Q: Which surface does this nanobody cover on its target, a bulb-type lectin domain-containing protein from leotiomyceta?

Target: MSQHSTIGPGEWLKPQTSLYSTDGNTELRMQSDGKIAIYRDGECVWQNTAEQRDDVKGIIDQDDGNFCMYTEDGTPIWATNTGGQGNSNTFLTVQNDGNVVLYKVSEVLWASGTNN

Starting nanobody: EVQLVESGGGLVQAGGSLRLFCAASGFTASDYLVAWLRQAPGKRREWVALIDPSGKTHYADSVKDRFTISRDNAKNTVSLQMNSLKPEDTAIYFCARLSSSEGPLWGQGTQVTVSS

Predicted complex (target, then binder):
Amino acid sequence: MSQHSTIGPGEWLKPQTSLYSTDGNTELRMQSDGKIAIYRDGECVWQNTAEQRDDVKGIIDQDDGNFCMYTEDGTPIWATNTGGQGNSNTFLTVQNDGNVVLYKVSEVLWASGTNN
Amino acid sequence: EVQLVESGGGLVQAGGSLRLFCAASGFTASDYLVAWLRQAPGKRREWVALIDPSGKTHYADSVKDRFTISRDNAKNTVSLQMNSLKPEDTAIYFCARLSSSEGPLWGQGTQVTVSS
């Protein structure tokens, strides 16, 4: 199984899956408790919410540039709020500096701010 | 000094092939998202292909199955193999290093001209 650092347009991060920096020290985890969280050296340094859910389908890098979490019923429950800023040209990546960044190629649309 | 230098552009007949090279200096290309973009006369610059630190690749629909991005870590070079070239592929091709902390780094560009 290869570990990935980046997802692109139309790709999902499903519950119990993760993206990792190539040095392995930063992880973006789509958790089974419905949260998305960032771990640095095994320590949670960021999460989208404290609220747990059991009905989350996952989080998707949408063609419109929004990185958006949905319930199984299709209800959006969290997003970077970058919709309308992309056109199948956005990439979310976990970096060796510890940051998690949604790029529109050659610009930053969103960053977690968890870098050194 | 950090820089990107593109090469390999030129004149080619429709149906032909070209290979572009992007030589990185002053930084390690495999630590970043690196993309090829192109700009045709009178058009906006558009991304073409992207490679992430893990080696995962992404392509714009207009070039999928014809273009291949690759990275040679020993030479610190990112390449774009362009096959089945069409006149609409005529553009200045740029490579770019994406960074949330330092802003994008661009090369000077290399001209590709596809004649009918």
């Amino acid at each position: 199984m290869s570990q990935h650092s980046t997802i692109g347009p139309g790709e999902w991060l499903k519950p119990q899956t993760s993206l990792y920096s190539t040095d392995g020290n930063t992880e973006l985890r789509m958790q089974s408790d419905g949260k998305i969280a960032i771990y640095r050296d095994g320590e949670c340094v960021w999460q989208n919410t404290a609220e747990q859910r059991d009905d989350v389908k996952g989080i998707i890098d949408q063609d419109d540039g929004n990185f958006c979490m949905y319930t199984e019923d299709g209800t959006p429950i969290w997003a970077t709020n970058t919709g309308g800023q992309g056109n199948s040209n956005t990439f979310l990546t976990v970096q060796n500096d510890g940051n998690v960044v949604l790029y529109k190629v050659s610009e930053v649309l969103w960053a977690s701010g968890t870098n050194n | 000094e950090v820089q990107l230098v593109e090469s390999g552009g030129g004149l080619v007949q429709a149906g032909g092939s070209l290979r572009l090279f992007c030589a990185a200096s002053g930084f390690t290309a495999s630590d970043y998202l690196v993309a090829w973009l192109r700009q045709a006369p009178g058009k906006r610059r558009e991304w073409v292909a992207l490679i992430d630190p893990s080696g995962k690749t992404h392509y714009a629909d207009s070039v999928k199955d014809r273009f291949t991005i690759s990275r040679d870590n020993a030479k610190n070079t990112v390449s774009l193999q362009m096959n089945s070239l069409k006149p609409e592929d005529t553009a200045i091709y740029f490579c770019a290093r994406l960074s949330s902390s330092e802003g994008p780094l661009w090369g000077q560009g290399t001209q590709v001209t596809v004649s009918s």

A: It covers a patch of strands bearing target F91, T93, V101 and Y103, the V105–S106 loop, and the N-terminal stretch around T6. Both chains are numbered sequentially, without an antibody numbering scheme. All structures and outcomes here are model predictions, untested by experiment.

Q: In CDR3, L98 rests on target Y103, V105 and S106, while S99 grazes Y103 and V108. Is L98P/S99M worth synthesizing for tighter binding?

A: No, it is predicted to bind worse, with no reliable pose. Proline may distort the loop, though the methionine could also be responsible.

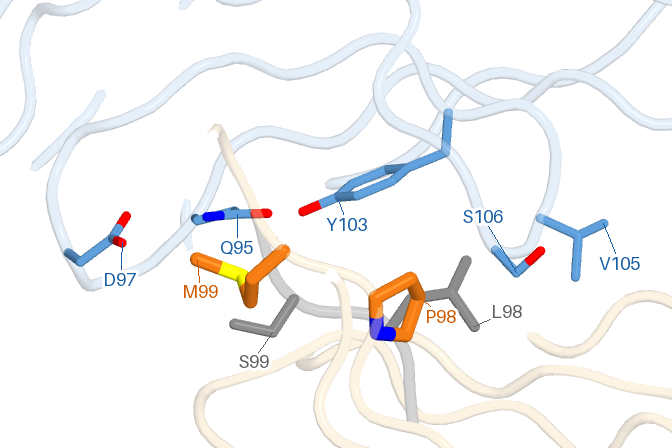
L98P/S99M near target Y103, V105 and S106, with old side chains gray, new ones orange and target residues blue. Dashes in these pictures mark polar contacts in a single prediction; the text goes by what most predictions agree on, which may be fewer bonds.

Q: D31 in CDR1 has no steady contact, unlike L98 against target Y103. If I introduce D31G/L98F, does binding go down?

A: Yes, predicted binding drops, and the placement is uncertain. The rigid ring may fit poorly where leucine sits, or glycine may loosen CDR1.

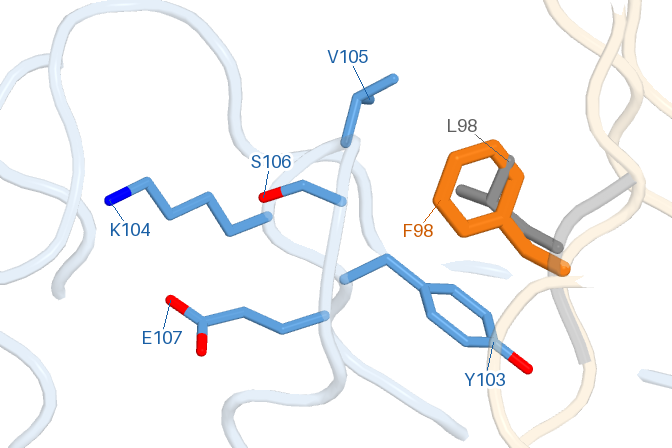
L98F beside target Y103, V105 and S106.

Q: K56 in CDR2 makes a salt bridge to target E11 and a hydrogen bond to the T6 backbone. S100 in CDR3 touches target V101 and hydrogen-bonds to Q95 and, through its backbone, Y103. Does K56R/L98T/S100G reduce affinity?

A: Yes, modelled affinity decreases, without a dependable pose. Arginine keeps the charge, so suspicion falls more on the two smaller CDR3 residues.

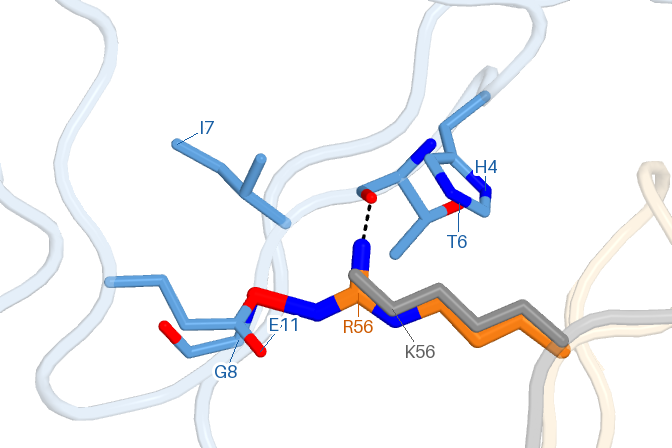
K56R near target T6 and E11.

Q: L33 in CDR1 lies against target T93 and Y103, and P104 in CDR3 against target S106. What happens with L33V/K56E/P104Q, which also replaces that lysine?

A: Binding is expected to weaken, and no clear pose emerges. Glutamate could repel target E11, but the other substitutions may contribute.

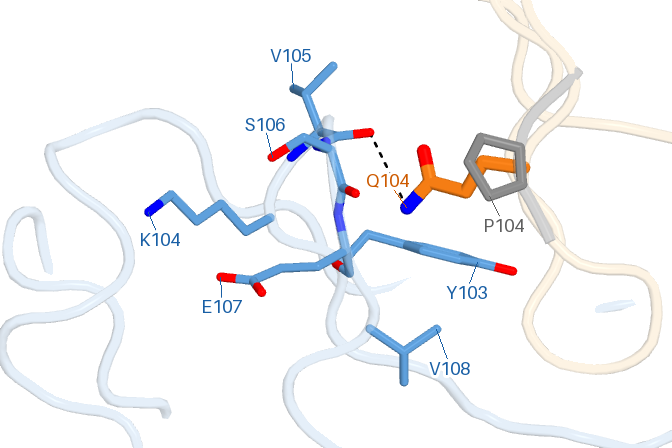
P104Q beside target residues Y103 through V108.

Q: L50 in CDR2 contacts target F91, and S100 bonds to target Q95. Is L50Y/S100A worth making?

A: No, the prediction is weaker binding, with an unresolved pose. Tyrosine may crowd F91, and alanine lacks serine's hydroxyl.

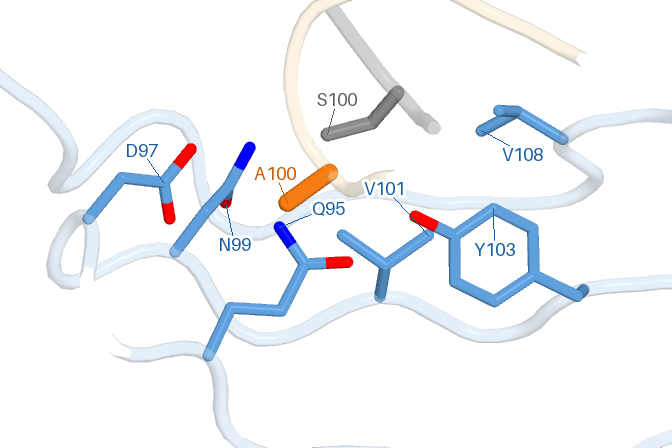
S100A overlaid on the parent's pose, near target Q95, V101 and Y103.

Q: S54 in CDR2 only brushes target Q3, S5 and T22. If I combine it with the CDR3 positions facing target Y103, as S54N/L98P/S99Y, does binding go down?

A: Yes, it drops in the model, leaving no trustworthy contacts to interpret. Both designs containing P98 fare worse, which casts suspicion on proline without isolating it.

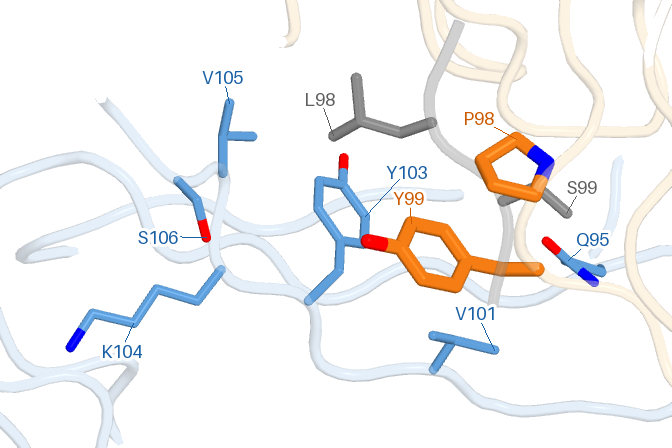
L98P/S99Y near target V101, Y103 and V105.

Q: H58 in CDR2 touches target F91, S100 touches target V101, and neighboring S101 has no stable partner. Does H58F/S100Y/S101R reduce affinity?

A: No, predicted affinity rises greatly, and this becomes the parent. F58 reaches target T6, I7 and G8 as well as F91. Y100 gives up the bond to target Q95 but spreads over V101, V108 and A111, keeping its backbone bond to Y103. R101 hydrogen-bonds to the target's N116 backbone. Burying more nonpolar surface probably helps, though the credit cannot be divided.

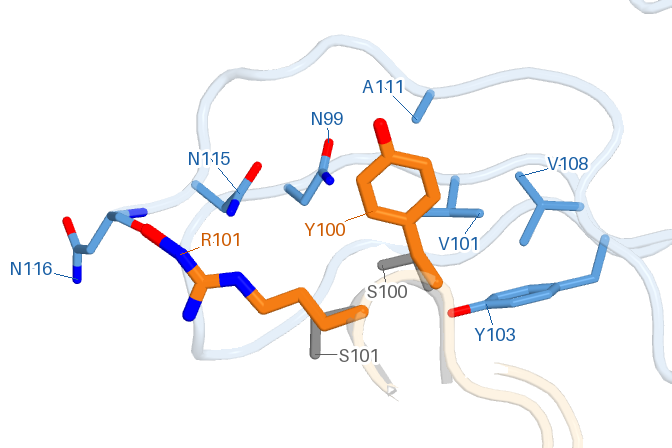
S100Y/S101R near target V101, V108, A111 and N116.

Q: K56 now touches target H4 besides T6 and E11, and F58 covers target T6 through G8 and F91. What happens with K56H/F58D?

A: Computed binding gets much weaker, with no convincing pose. Aspartate puts charge against a largely nonpolar patch, and histidine probably cannot sustain the salt bridge.

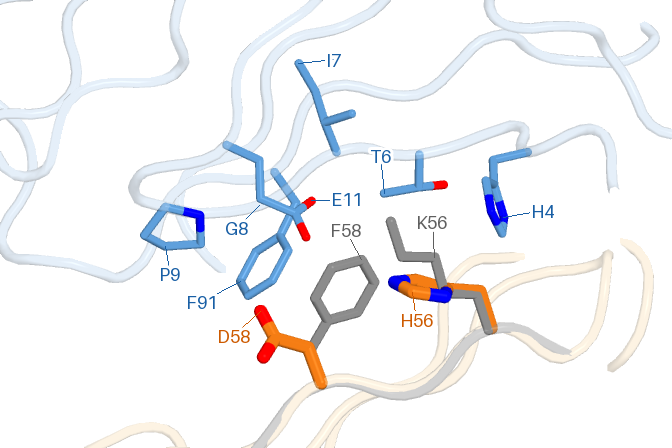
K56H/F58D overlaid on the parent's pose, near target T6, E11 and F91.

Q: S99 skims target Y103 and V108, Y100 covers target V101, V108 and A111, and R101 bonds to target N116. Is S99D/Y100V/R101N worth synthesizing?

A: Probably not; predicted binding is about unchanged, so the parent stays. D99 remains peripheral, N101 has no steady partner, and L98 loses target S106. V100 contacts target V101, Y103 and V108 and retains the backbone bond. This suggests that a smaller nonpolar residue can serve at 100 and that the arginine's bond is dispensable.

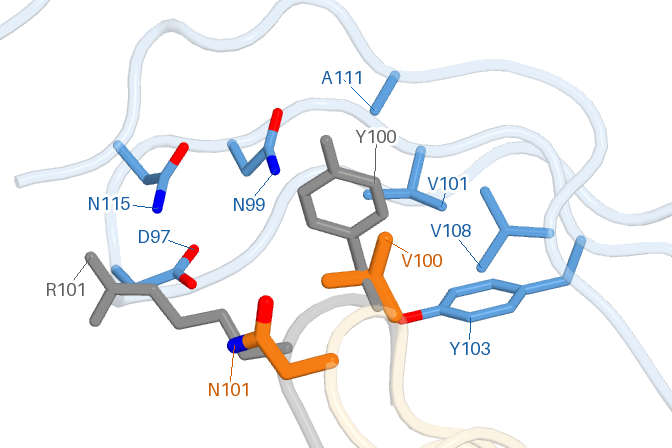
Y100V/R101N near target V101, Y103 and V108.

Q: K56 engages target H4, T6 and E11, whereas P104 touches only target S106. If I introduce K56L/P104Y, does binding go down?

A: No, predicted binding goes up, giving a new parent. Y104 lies along target Y103 through V108 and hydrogen-bonds to the backbone of target K104, E107 and V108. Y100 gains contact with target Y103, while L98 loses target V105 and S106, and framework W106 loses target S106. L56 keeps only target H4. The tyrosine's broad contact probably outweighs the lost salt bridge.

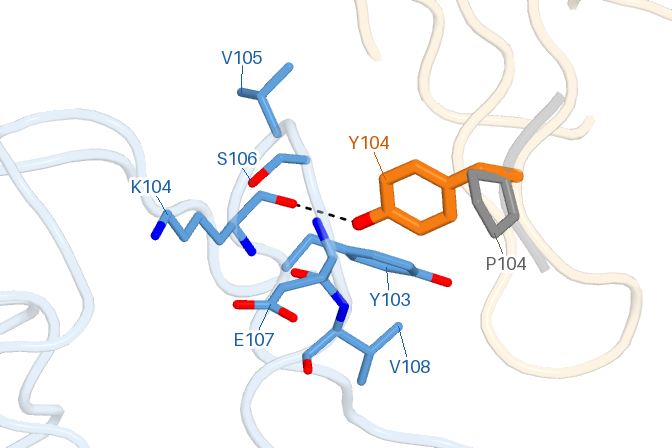
P104Y against target residues Y103 through V108.

Q: L33 sits on target T93 and Y103, and Y100 on target V101, Y103, V108 and A111. Does L33S/Y100M reduce affinity?

A: Yes, modelled affinity decreases. S33 loses target Y103 and scarcely reaches T93, while M100 keeps most of the tyrosine's contacts. Since valine appears tolerated at 100, losing the leucine is the likelier cause.

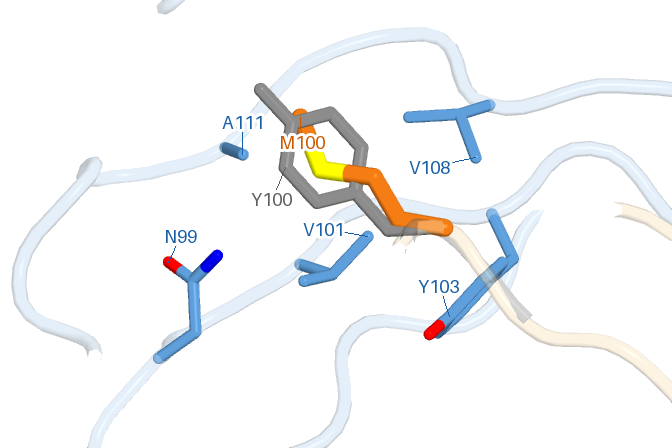
Y100M near target V101, Y103, V108 and A111.

Q: D52 in CDR2 touches and hydrogen-bonds to target T6, and Y100 covers the patch around target V108. What happens with D52Y/Y100F?

A: Binding is predicted to get far weaker, and the pose is unreliable. Phenylalanine removes only a hydroxyl, so a bulky ring disrupting the T6 contact seems the more plausible explanation.

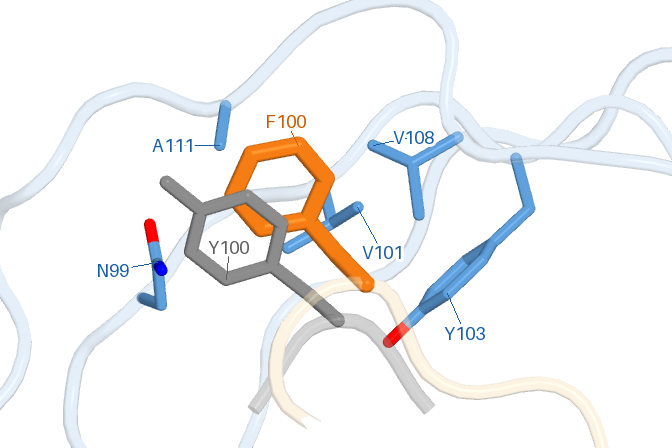
Y100F overlaid on the parent's pose, near target V101, V108 and A111.

Q: L33 and L98 both lean on target Y103, with L33 also touching T93. Is L33D/L98M worth making?

A: No, it is expected to bind far worse, with no credible pose. Burying aspartate beside that aromatic ring is probably costly, although methionine's share is unknown.

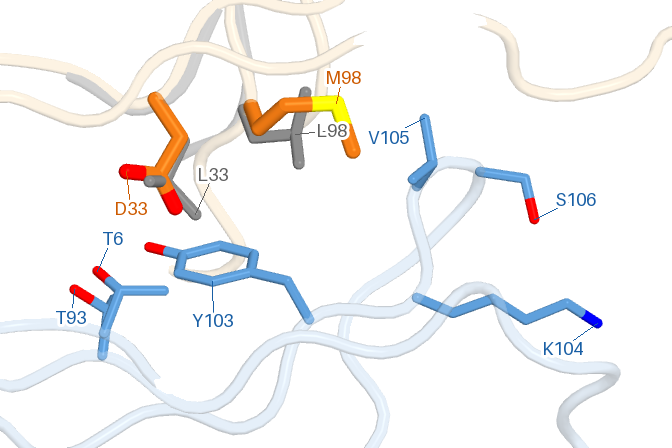
L33D/L98M overlaid on the parent's pose, near target T93 and Y103.

Q: Y100 covers target V101 and its nonpolar neighbors, and Y104 follows target Y103 through V108. If I restore the starting residues with Y100S/Y104P, does binding go down?

A: Yes, it drops in the prediction. S100 keeps only target V101 and the backbone bond to Y103, and P104 only target S106. L98 and W106 regain their earlier contacts, apparently too little to replace the rings.

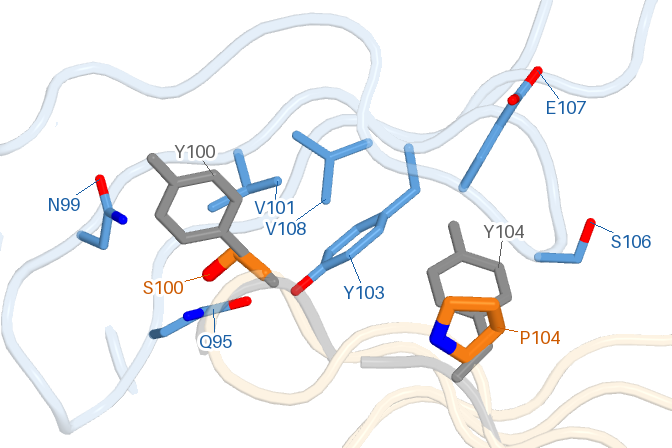
Y100S/Y104P near target V101, Y103, S106 and V108.

Q: Starting from those same tyrosine contacts, does Y100S/Y104A reduce affinity?

A: Yes, computed affinity decreases. S100 touches target V101 and Y103, and A104 only target S106. L98 recovers target V105, and W106 recovers target S106. Alanine also falls short, which points to the missing tyrosines rather than to proline's rigidity.

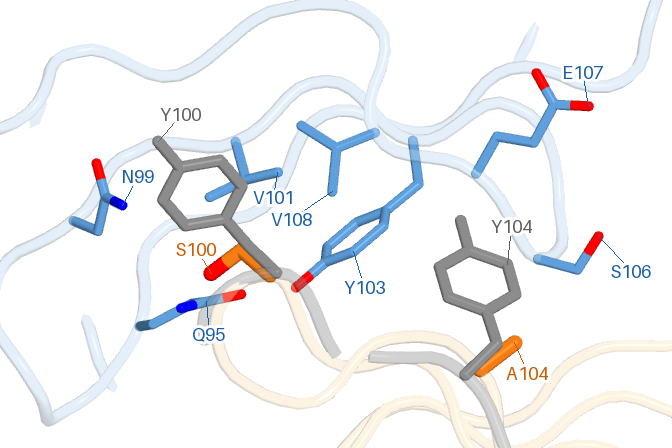
Y100S/Y104A near target V101, Y103, S106 and V108.

Q: S54 just grazes target T22, and L56 touches only target H4. What happens with S54R/L56K?

A: Predicted binding improves, and this becomes the parent. R54 rests against target Q3, H4, S5 and T22, hydrogen-bonding to Q3, S5 and the backbone of Y20 and S21. K56 recovers its bonds to target T6 and E11. Long, basic side chains seem to suit this polar edge, though neither substitution appears alone.

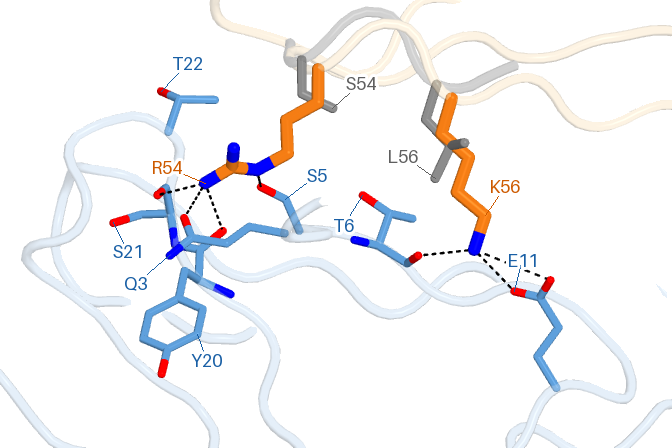
S54R/L56K near target Q3, S5, T6, E11, Y20 and S21.

Q: Which design is best overall?

A: That one, which carries S54R/H58F/S100Y/S101R/P104Y relative to the start. It has a confidently modelled interface and is predicted to bind far better.

Final nanobody: EVQLVESGGGLVQAGGSLRLFCAASGFTASDYLVAWLRQAPGKRREWVALIDPRGKTFYADSVKDRFTISRDNAKNTVSLQMNSLKPEDTAIYFCARLSYREGYLWGQGTQVTVSS

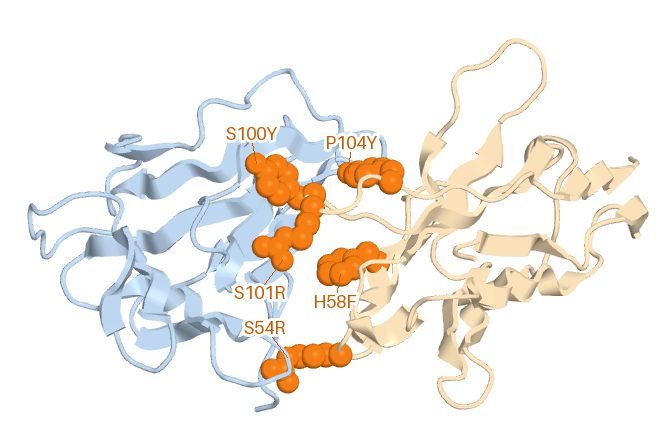
The final complex, with the target pale blue, the binder pale orange and side chains that differ from the start as orange spheres.

Q: What does this target want from a binder?

A: The predictions favor a nonpolar center with polar contacts around it. On the binder, that means leucines at 33 and 98 against target Y103, and L50 and an aromatic 58 over target F91. Framework L37 and W47 contact target V105, though neither is varied. Position 100 suits tyrosine or perhaps valine, with its backbone bonded to target Y103, and a tyrosine at 104 offers both packing and hydrogen bonds along the target's loop.

At the polar edge, the models favor D52 beside target T6, a far-reaching hydrogen-bond donor such as R54, and K56 facing target E11. Positions 99 and 101 seem less demanding. With the caveat that every substitution comes with others, the predictions argue against acidic residues at 33, 56 or 58, bulky rings at 50 or 52, replacing L98, and shrinking L33 or both CDR3 tyrosines together.